The target is the ABM domain-containing protein, from Bacteria, and the binder is a minibinder of 68 residues.

Target sequence: MTEQILFRNVMKITEGSLEPFREAVRQAIEFVERNGPQIMVRTFIDEQEMRAVSFQLYRNCEDVLRHWEISDPHIRAVSKHCSVEKFEVYGNPSDEVAAGLSQFLSDGRGQIMNPLAGFTRF

Starting binder sequence: NEKEEKEDLKKLLSFFMFLFRFVMSHGGHHSKFIRLFRKLRRAFKGNDSPEDIKKLMKEFIREADALL

This is the structural model for those sequences.
Amino acid sequence: MTEQILFRNVMKITEGSLEPFREAVRQAIEFVERNGPQIMVRTFIDEQEMRAVSFQLYRNCEDVLRHWEISDPHIRAVSKHCSVEKFEVYGNPSDEVAAGLSQFLSDGRGQIMNPLAGFTRF
Amino acid sequence: NEKEEKEDLKKLLSFFMFLFRFVMSHGGHHSKFIRLFRKLRRAFKGNDSPEDIKKLMKEFIREADALL
């Protein structure tokens, strides 16, 4: 089984906060590209719906915890301008990763889907 | 013996997992809290003494209290 974990985070952007949201995301991506453990982070935006989506691919659950530790100020800065609408986890998250996402998992915003089949070329 | 004492300390892991889950659901500055949690997890896997593990447990609880 693969150790990789993929997150899909759907964010509703706070009304009036589009530009601060964009700037916070830009800064977070720059920080994570330089310092973070993710294999991939891609963020997409629909300005008319005031919604954004972030996909994050991690090698393993320990790297998820490392990201939460080192990126905490950037995660908080982005969160000032949005709310999580949905948080989807694809893989086999450890108890610790599931615990860190427990608010989303318990209130219906979260979902875990275990691996079925697949491959990666990149 | 240290192996037996360490196994006794492992009985507290469910409490520390509960505390991690609870604090992570609250706002605040989580960097230090998560760093302590990661150190504690590594200490149970490695060769750390029961005394060092107890020290990390106390620090973790203190940080959790500060965030709640």
């Amino acid at each position: 089984m693969t150790e990789q974990i993929l997150f899909r985070n759907v964010m509703k952007i706070t009304e009036g906060s589009l530009e601060p949201f964009r700037e916070a995301v830009r800064q977070a991506i720059e920080f994570v590209e330089r310092n973070g453990p993710q294999i991939m982070v891609r963020t997409f935006i629909d300005e008319q719906e005031m919604r954004a989506v972030s996909f994050q691919l991690y090698r393993n659950c320990e790297d998820v915890l490392r990201h939460w530790e080192i990126s905490d100020p950037h995660i908080r800065a982005v969160s000032k301008h949005c709310s999580v609408e949905k948080f989807e986890v694809y893989g086999n998250p450890s108890d610790e990763v599931a615990a860190g996402l427990s608010q989303f998992l318990s209130d219906g915003r979260g979902q875990i889907m275990n691996p079925l089949a697949g491959f990666t070329r990149f | 013996n240290e192996k037996e004492e360490k196994e006794d300390l492992k009985k507290l892991l469910s409490f520390f997992m509960f505390l991690f889950r609870f604090v992570m659901s609250h706002g605040g500055h989580h960097s230090k809290f998560i760093r302590l949690f990661r150190k504690l997890r590594r200490a149970f896997k490695g060769n750390d003494s029961p005394e060092d593990i107890k020290k990390l447990m106390k620090e973790f609880i203190r940080e959790a209290d500060a965030l709640l």

The structures and the outcomes described here were all computed; none was measured.

The first design carried two mutations in the binder's first helix, L19V and R21T. It scored far below the starting design, which stayed the incumbent. In the incumbent, the binder's Arg21 packed against the target's Ala99 and Ser102, while Leu19 had no steady contact with the target. Thr21 kept Ala99 but lost Ser102, and Val19 still touched nothing steadily. The disturbance spread further: the binder's loop residue His29 gave up its hydrogen bond and packing with the target's Arg76, turning to Trp68 and the backbone of Gly100 instead, and the backbone hydrogen bond from the binder's His30 to the target's Asp72 disappeared. Threonine is shorter than arginine and uncharged, which may account for the lost reach at position 21, but the two mutations cannot be separated here.

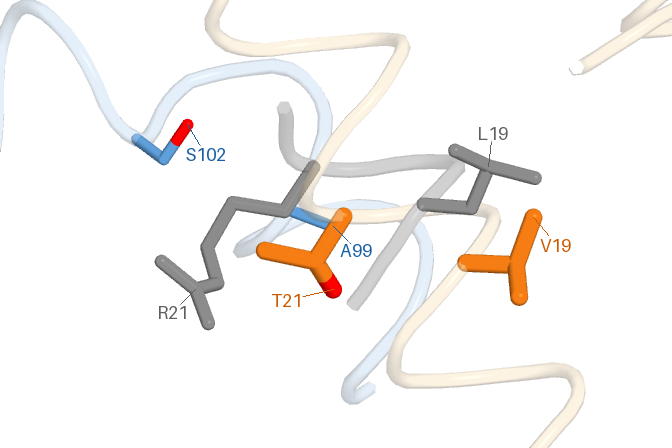
Close-up of R21T and L19V with the target's Ala99 and Ser102, showing the old side chains in gray, the new ones in orange and the target's residues in blue. Throughout, dashed lines are the polar contacts of just the one model drawn; the text follows the consensus of the predictions, so the two can differ.

Next came M24Q, at the end of the first helix, together with I34F in the second. The pair was predicted to destabilize the complex by a wide margin, and the starting design was kept. There, the binder's Met24 rested on the target's Gly100, and Ile34 packed against Trp68 and Glu69. The mutated design could not be placed with confidence, so its new contacts are unknown. One mutation swapped a greasy side chain for a polar one and the other enlarged a side chain already in contact; either could plausibly have done harm, and this design does not say which did.

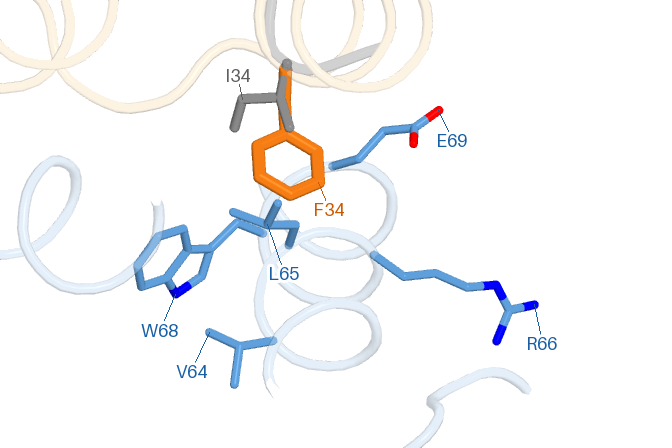
Close-up of I34F, laid onto the earlier design's pose, with the target's Val64, Leu65, Arg66, Trp68 and Glu69.

The following design paired M24Q with S31L, the latter near the start of the second helix. Again there was a large predicted loss, and the incumbent did not change. Before mutation, the side chain of the binder's Ser31 made a hydrogen bond to the backbone of the target's Glu69, while Met24 packed on Gly100. Leucine has no polar group in its side chain and so could not have replaced that hydrogen bond. With no reliable placement of the mutated design, though, the share of the loss owed to each mutation stayed open.

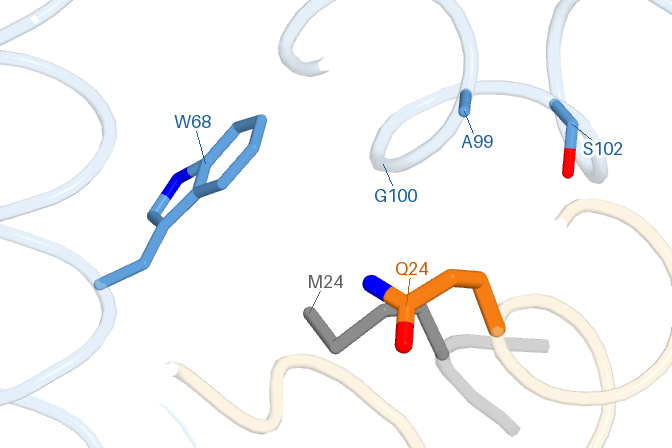
Close-up of M24Q with the target's Trp68, Ala99, Gly100 and Ser102.

M24Q was then made alone. On its own it still scored far below the incumbent, so Met24 stayed. This isolated the position: the mutation was enough for a large predicted loss without any partner. The old contact was simple, a flexible, nonpolar methionine against the target's Gly100, and the likely problem is that glutamine put a polar amide where a greasy side chain had sat. The model gave no trustworthy position for the new side chain, so that remains an inference.

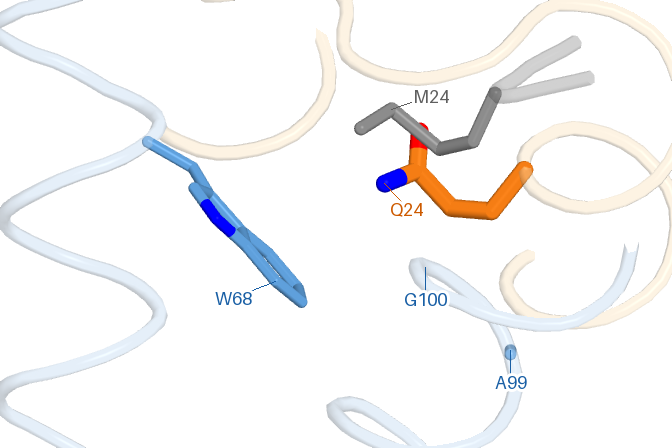
Close-up of M24Q with the target's Trp68, Ala99 and Gly100.

The other half of the earlier pair, I34F, was also made by itself. It too was predicted to destabilize the complex strongly, and the incumbent held. The binder's Ile34 had packed on the target's Trp68 and Glu69 from the second helix. Phenylalanine is just as hydrophobic, so loss of greasiness cannot be the reason; its larger, flat ring may simply not have suited the space that isoleucine filled. No confident arrangement emerged to confirm this.

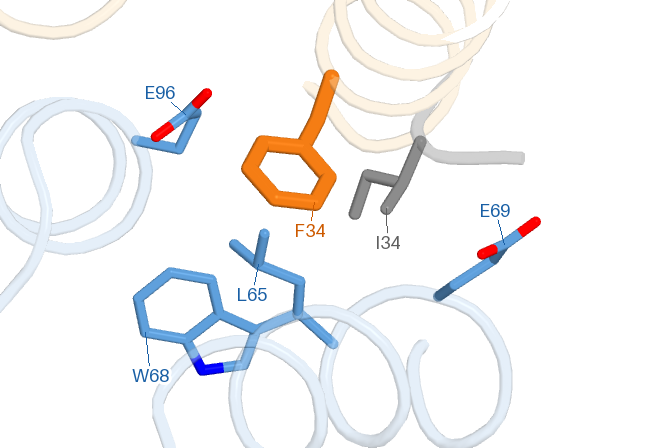
Close-up of I34F with the target's Leu65, Trp68, Glu69 and Glu96.

R41L changed a residue further along the second helix. This design scored above the starting design and became the new incumbent, so Leu41 was carried forward. On paper the mutation gave up a good deal. The binder's Arg41 had formed salt bridges with the target's Glu62 and Glu96 and packed on Leu65 and Glu96, whereas Leu41 packed only on Glu96. The neighboring Arg38 also lost its salt bridge with Glu62, though it kept the one with Glu69. The contacts alone would not have forecast a gain. One possible reading is that burying arginine's charge cost about as much as its salt bridges returned, a cost that leucine avoids.

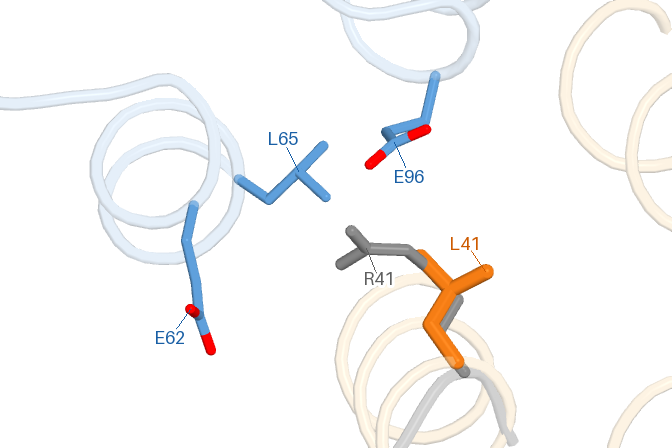
Close-up of R41L with the target's Glu62, Leu65 and Glu96.

On this new background, I34G was combined with R42Y, both in the second helix. The result was a large predicted loss, and the incumbent with Leu41 was retained. In it, the binder's Ile34 packed on the target's Trp68 and Glu69, and Arg42 formed a salt bridge with Glu62. Glycine has no side chain with which to fill Ile34's place, and tyrosine lacks the positive charge needed for the salt bridge. Both changes removed something useful, but they were made together and the new pose was not reliable, so the blame cannot be divided.

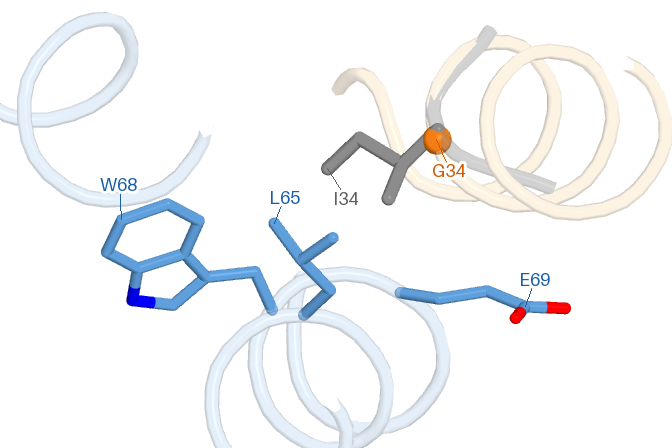
Close-up of I34G, laid onto the earlier design's pose, with the target's Leu65, Trp68 and Glu69.

The next design held R21K in the first helix and R38S in the second. It scored far below the incumbent, which was left as it was. The binder's Arg21 had packed on the target's Ala99 and Ser102; Arg38 had packed on Leu65 and Arg66 and formed a salt bridge with Glu69. Lysine at least preserves the positive charge at position 21, whereas serine at 38 is short and neutral and could not have kept the salt bridge. That makes R38S the more suspect of the two, though nothing here isolates it, and the model offered no dependable new contacts.

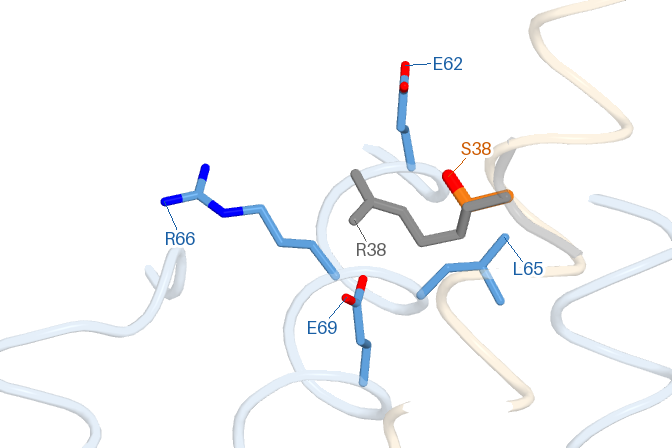
Close-up of R38S, laid onto the earlier design's pose, with the target's Glu62, Leu65, Arg66 and Glu69.

Two adjacent residues of the second helix were then changed to glutamate, L41E and R42E. The design was predicted to be much less stable in complex than the incumbent, and neither mutation was kept. Here the new pose could be read. The binder's Leu41 lost its packing on the target's Glu96, Arg42 lost its salt bridge with Glu62, and neither glutamate found a steady contact. In the first helix, Phe20 left Ala99 for Leu65 and Glu96, while Arg21 exchanged Ser102 for Asp95. The likeliest cause is charge: two new negative side chains were set against a target surface that already presents Glu62 and Glu96.

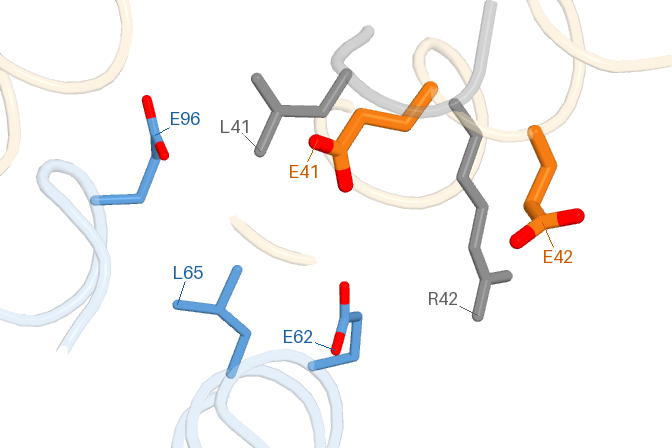
Close-up of L41E and R42E with the target's Glu62, Leu65 and Glu96.

S25L fell in the loop between the helices. It brought a large predicted loss, and Ser25 remained in the incumbent. This happened even though the new residue touched more of the target than the old one. The binder's Ser25 had made only marginal contact with the target's Gln103, while Leu25 packed on Ser102 and Gln103 and gained a backbone hydrogen bond to Gln103. The price appeared nearby: the hydrogen bond and packing between the binder's His29 and the target's Arg76 gave way to packing on Trp68 and a backbone hydrogen bond to Arg76, and His30 lost its backbone hydrogen bond to Asp72. The bulkier leucine probably disturbed the loop more than its own contacts repaid.

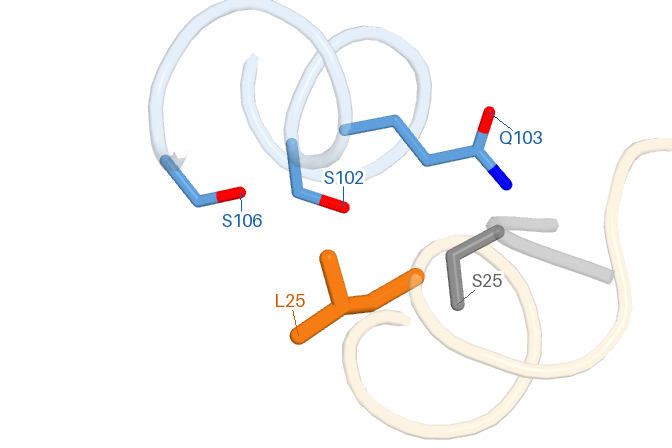
Close-up of S25L with the target's Ser102, Gln103 and Ser106.

I34F was tried again, this time with Leu41 in place. It again scored far below the incumbent, and Ile34 stayed. Relieving the second helix of Arg41 had therefore not made phenylalanine acceptable at position 34. The contacts at stake were the same, the binder's Ile34 against the target's Trp68 and Glu69, and once more the mutated design had no confident placement. Excess size remains the simplest explanation.

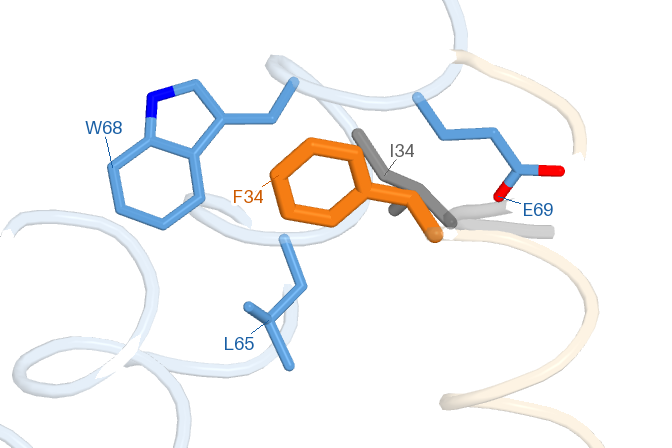
Close-up of I34F with the target's Leu65, Trp68 and Glu69.

F20R and R38W followed as a pair, one in each helix. They were predicted to destabilize the complex severely, and the incumbent was unchanged. The binder's Phe20 had packed on the target's Ala99, a small nonpolar partner that offers nothing to arginine's charge. Arg38 had bridged to Glu69 and packed on Leu65 and Arg66; tryptophan is large enough to pack but cannot form the salt bridge. The new pose was uncertain, and the two effects cannot be told apart.

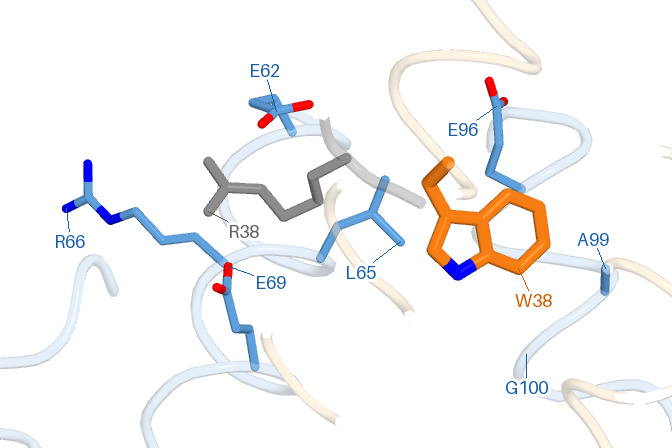
Close-up of R38W with the target's Glu62, Leu65, Arg66, Glu69, Glu96, Ala99 and Gly100.

S31L, seen earlier only beside M24Q, was next made alone. The predicted loss was again large, and Ser31 was kept. So leucine at this position was damaging without help from another mutation. The binder's Ser31 used its side chain to hydrogen-bond the backbone of the target's Glu69, an interaction leucine cannot make. Losing it is the probable reason, although the model did not resolve where the leucine went.

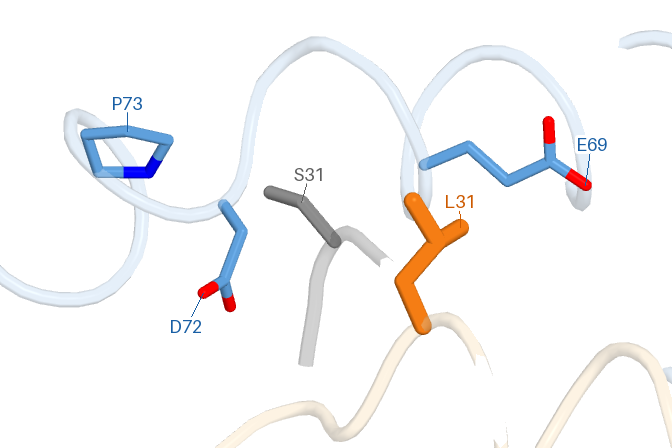
Close-up of S31L with the target's Glu69, Asp72 and Pro73.

The next design joined G28S in the loop to R42K in the second helix. It scored below the incumbent, a clear loss but not one of the largest, and neither mutation was carried forward. The binder's Gly28 had lightly touched the target's Asp72 and Arg76; Ser28 lightly touched only Arg76. Lys42 kept the positive charge of Arg42 yet lost its salt bridge with Glu62. Ser25 gained a hydrogen bond to Ser102, evidently not enough to compensate. The missing salt bridge may have contributed, but the loop change cannot be ruled out.

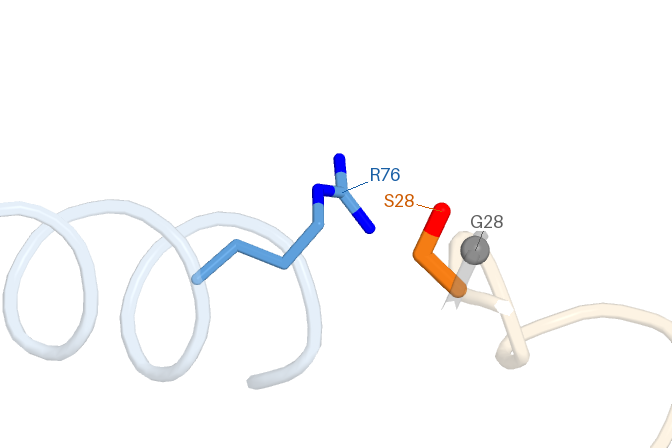
Close-up of G28S with the target's Arg76.

M17L and L19I were two conservative mutations in the first helix. Together they gave a predicted gain, and the design carrying both, along with Leu41, became the incumbent. At the interface little changed: the binder's Leu17 packed on the target's Asp95, Glu96 and Ala99 just as Met17 had, and position 19 had no steady target contact before or after. Elsewhere, Lys45 gained a salt bridge with Glu62 while Phe20 lost its packing on Ala99. The new salt bridge, between opposite charges, may have helped, but the contacts do not settle the matter or show which mutation counted.

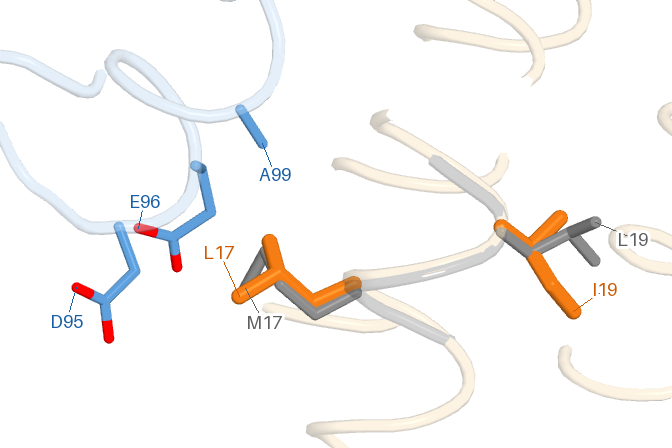
Close-up of M17L and L19I with the target's Asp95, Glu96 and Ala99.

M24Q returned alongside H29F in the loop. The pair scored far below the incumbent, and both original residues stayed. The binder's Met24 had packed on the target's Gly100, and His29 had hydrogen-bonded to and packed on Arg76. Since M24Q had been strongly unfavorable alone on the starting design, it could account for much of this loss. The part played by H29F was hidden, as no reliable pose was found.

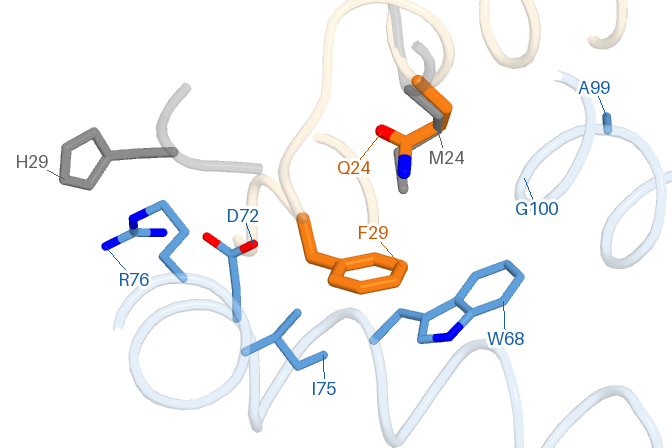
Close-up of H29F and M24Q, laid onto the earlier design's pose, with the target's Trp68, Asp72, Ile75, Arg76, Ala99 and Gly100.

H29F was then made alone. It too was predicted to destabilize the complex greatly, and His29 was retained. This time the contacts were visible, and they were not sparse. Phe29 packed on the target's Trp68, Asp72 and Ile75, Met24 added Trp68, Phe20 regained Ala99, and Ser25 formed a hydrogen bond to Ser102. Against that, the binder lost the hydrogen bond from His29 to Arg76, the backbone hydrogen bond from His30 to Asp72 and the salt bridge from Lys45 to Glu62. Phenylalanine cannot hydrogen-bond through its side chain, and the added packing apparently did not make up for the polar contacts lost.

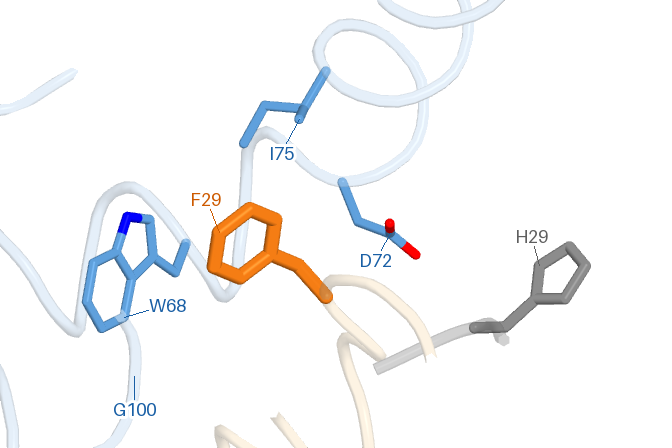
Close-up of H29F, with the old binder laid onto the new pose, and the target's Trp68, Asp72, Ile75 and Gly100.

The last design combined G27N in the loop with S31L in the second helix. It scored far below the incumbent, which therefore stood. The binder's Gly27 had no steady contact with the target, whereas Ser31 still held its side-chain hydrogen bond to the backbone of Glu69. S31L had already been strongly unfavorable alone, so the loss of that bond is a likely contributor; any effect of Asn27 cannot be read from a design without a confident pose.

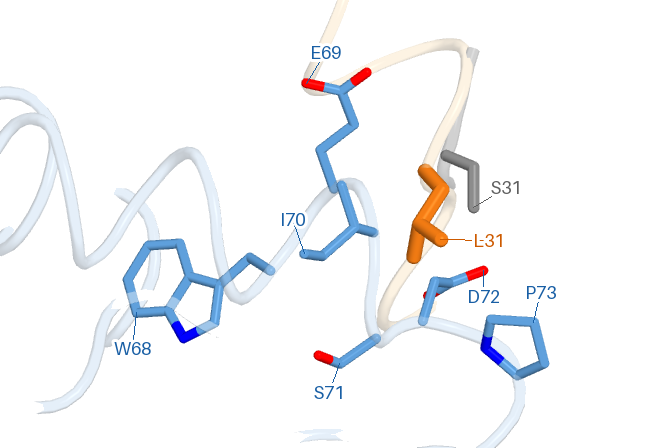
Close-up of S31L, laid onto the earlier design's pose, with the target's Trp68, Glu69, Ile70, Ser71, Asp72 and Pro73.

The best design overall was thus the one carrying M17L, L19I and R41L, predicted to bind better than the starting design.

Final binder sequence: NEKEEKEDLKKLLSFFLFIFRFVMSHGGHHSKFIRLFRKLLRAFKGNDSPEDIKKLMKEFIREADALL

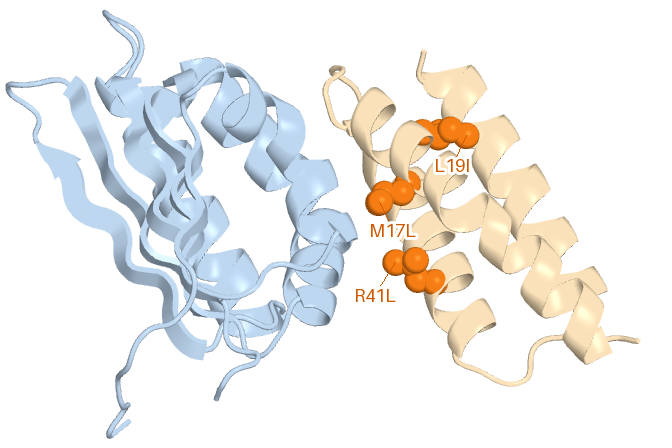
The whole final complex, with the target in pale blue, the binder in pale orange and the side chains that differ from the start as orange spheres.

Taken together, the predictions favor a binder that meets this target with two helices and a carefully preserved loop. In the first helix, position 24 wants a flexible nonpolar side chain such as methionine against the target's Gly100; glutamine was strongly unfavorable there. Leucine serves well at 17, against Asp95, Glu96 and Ala99, though its benefit was seen only together with Ile19. In the second helix, position 34 wants the compact, greasy isoleucine against Trp68 and Glu69, not the larger phenylalanine and probably not glycine. Position 31 wants a small polar side chain, serine, to hydrogen-bond the backbone of Glu69.

The target's acidic residues call for positive charge, but not everywhere. Arg38 with Glu69 and Lys45 with Glu62 look worth keeping, while leucine was preferred to arginine at 41, beside Glu96. Adding glutamate along this face is best avoided, although that was tested only as a pair. Keeping arginine at 21 and phenylalanine at 20 is also prudent, with the same doubt, since their replacements always came with other mutations.

In the loop, His29 should be kept for Arg76, and Ser25 should stay small. The replacements at both positions gained contacts and still scored far lower, which is perhaps the most useful lesson here: on this target, more contact did not mean better predicted binding when it came at the expense of the polar contacts around Asp72 and Arg76.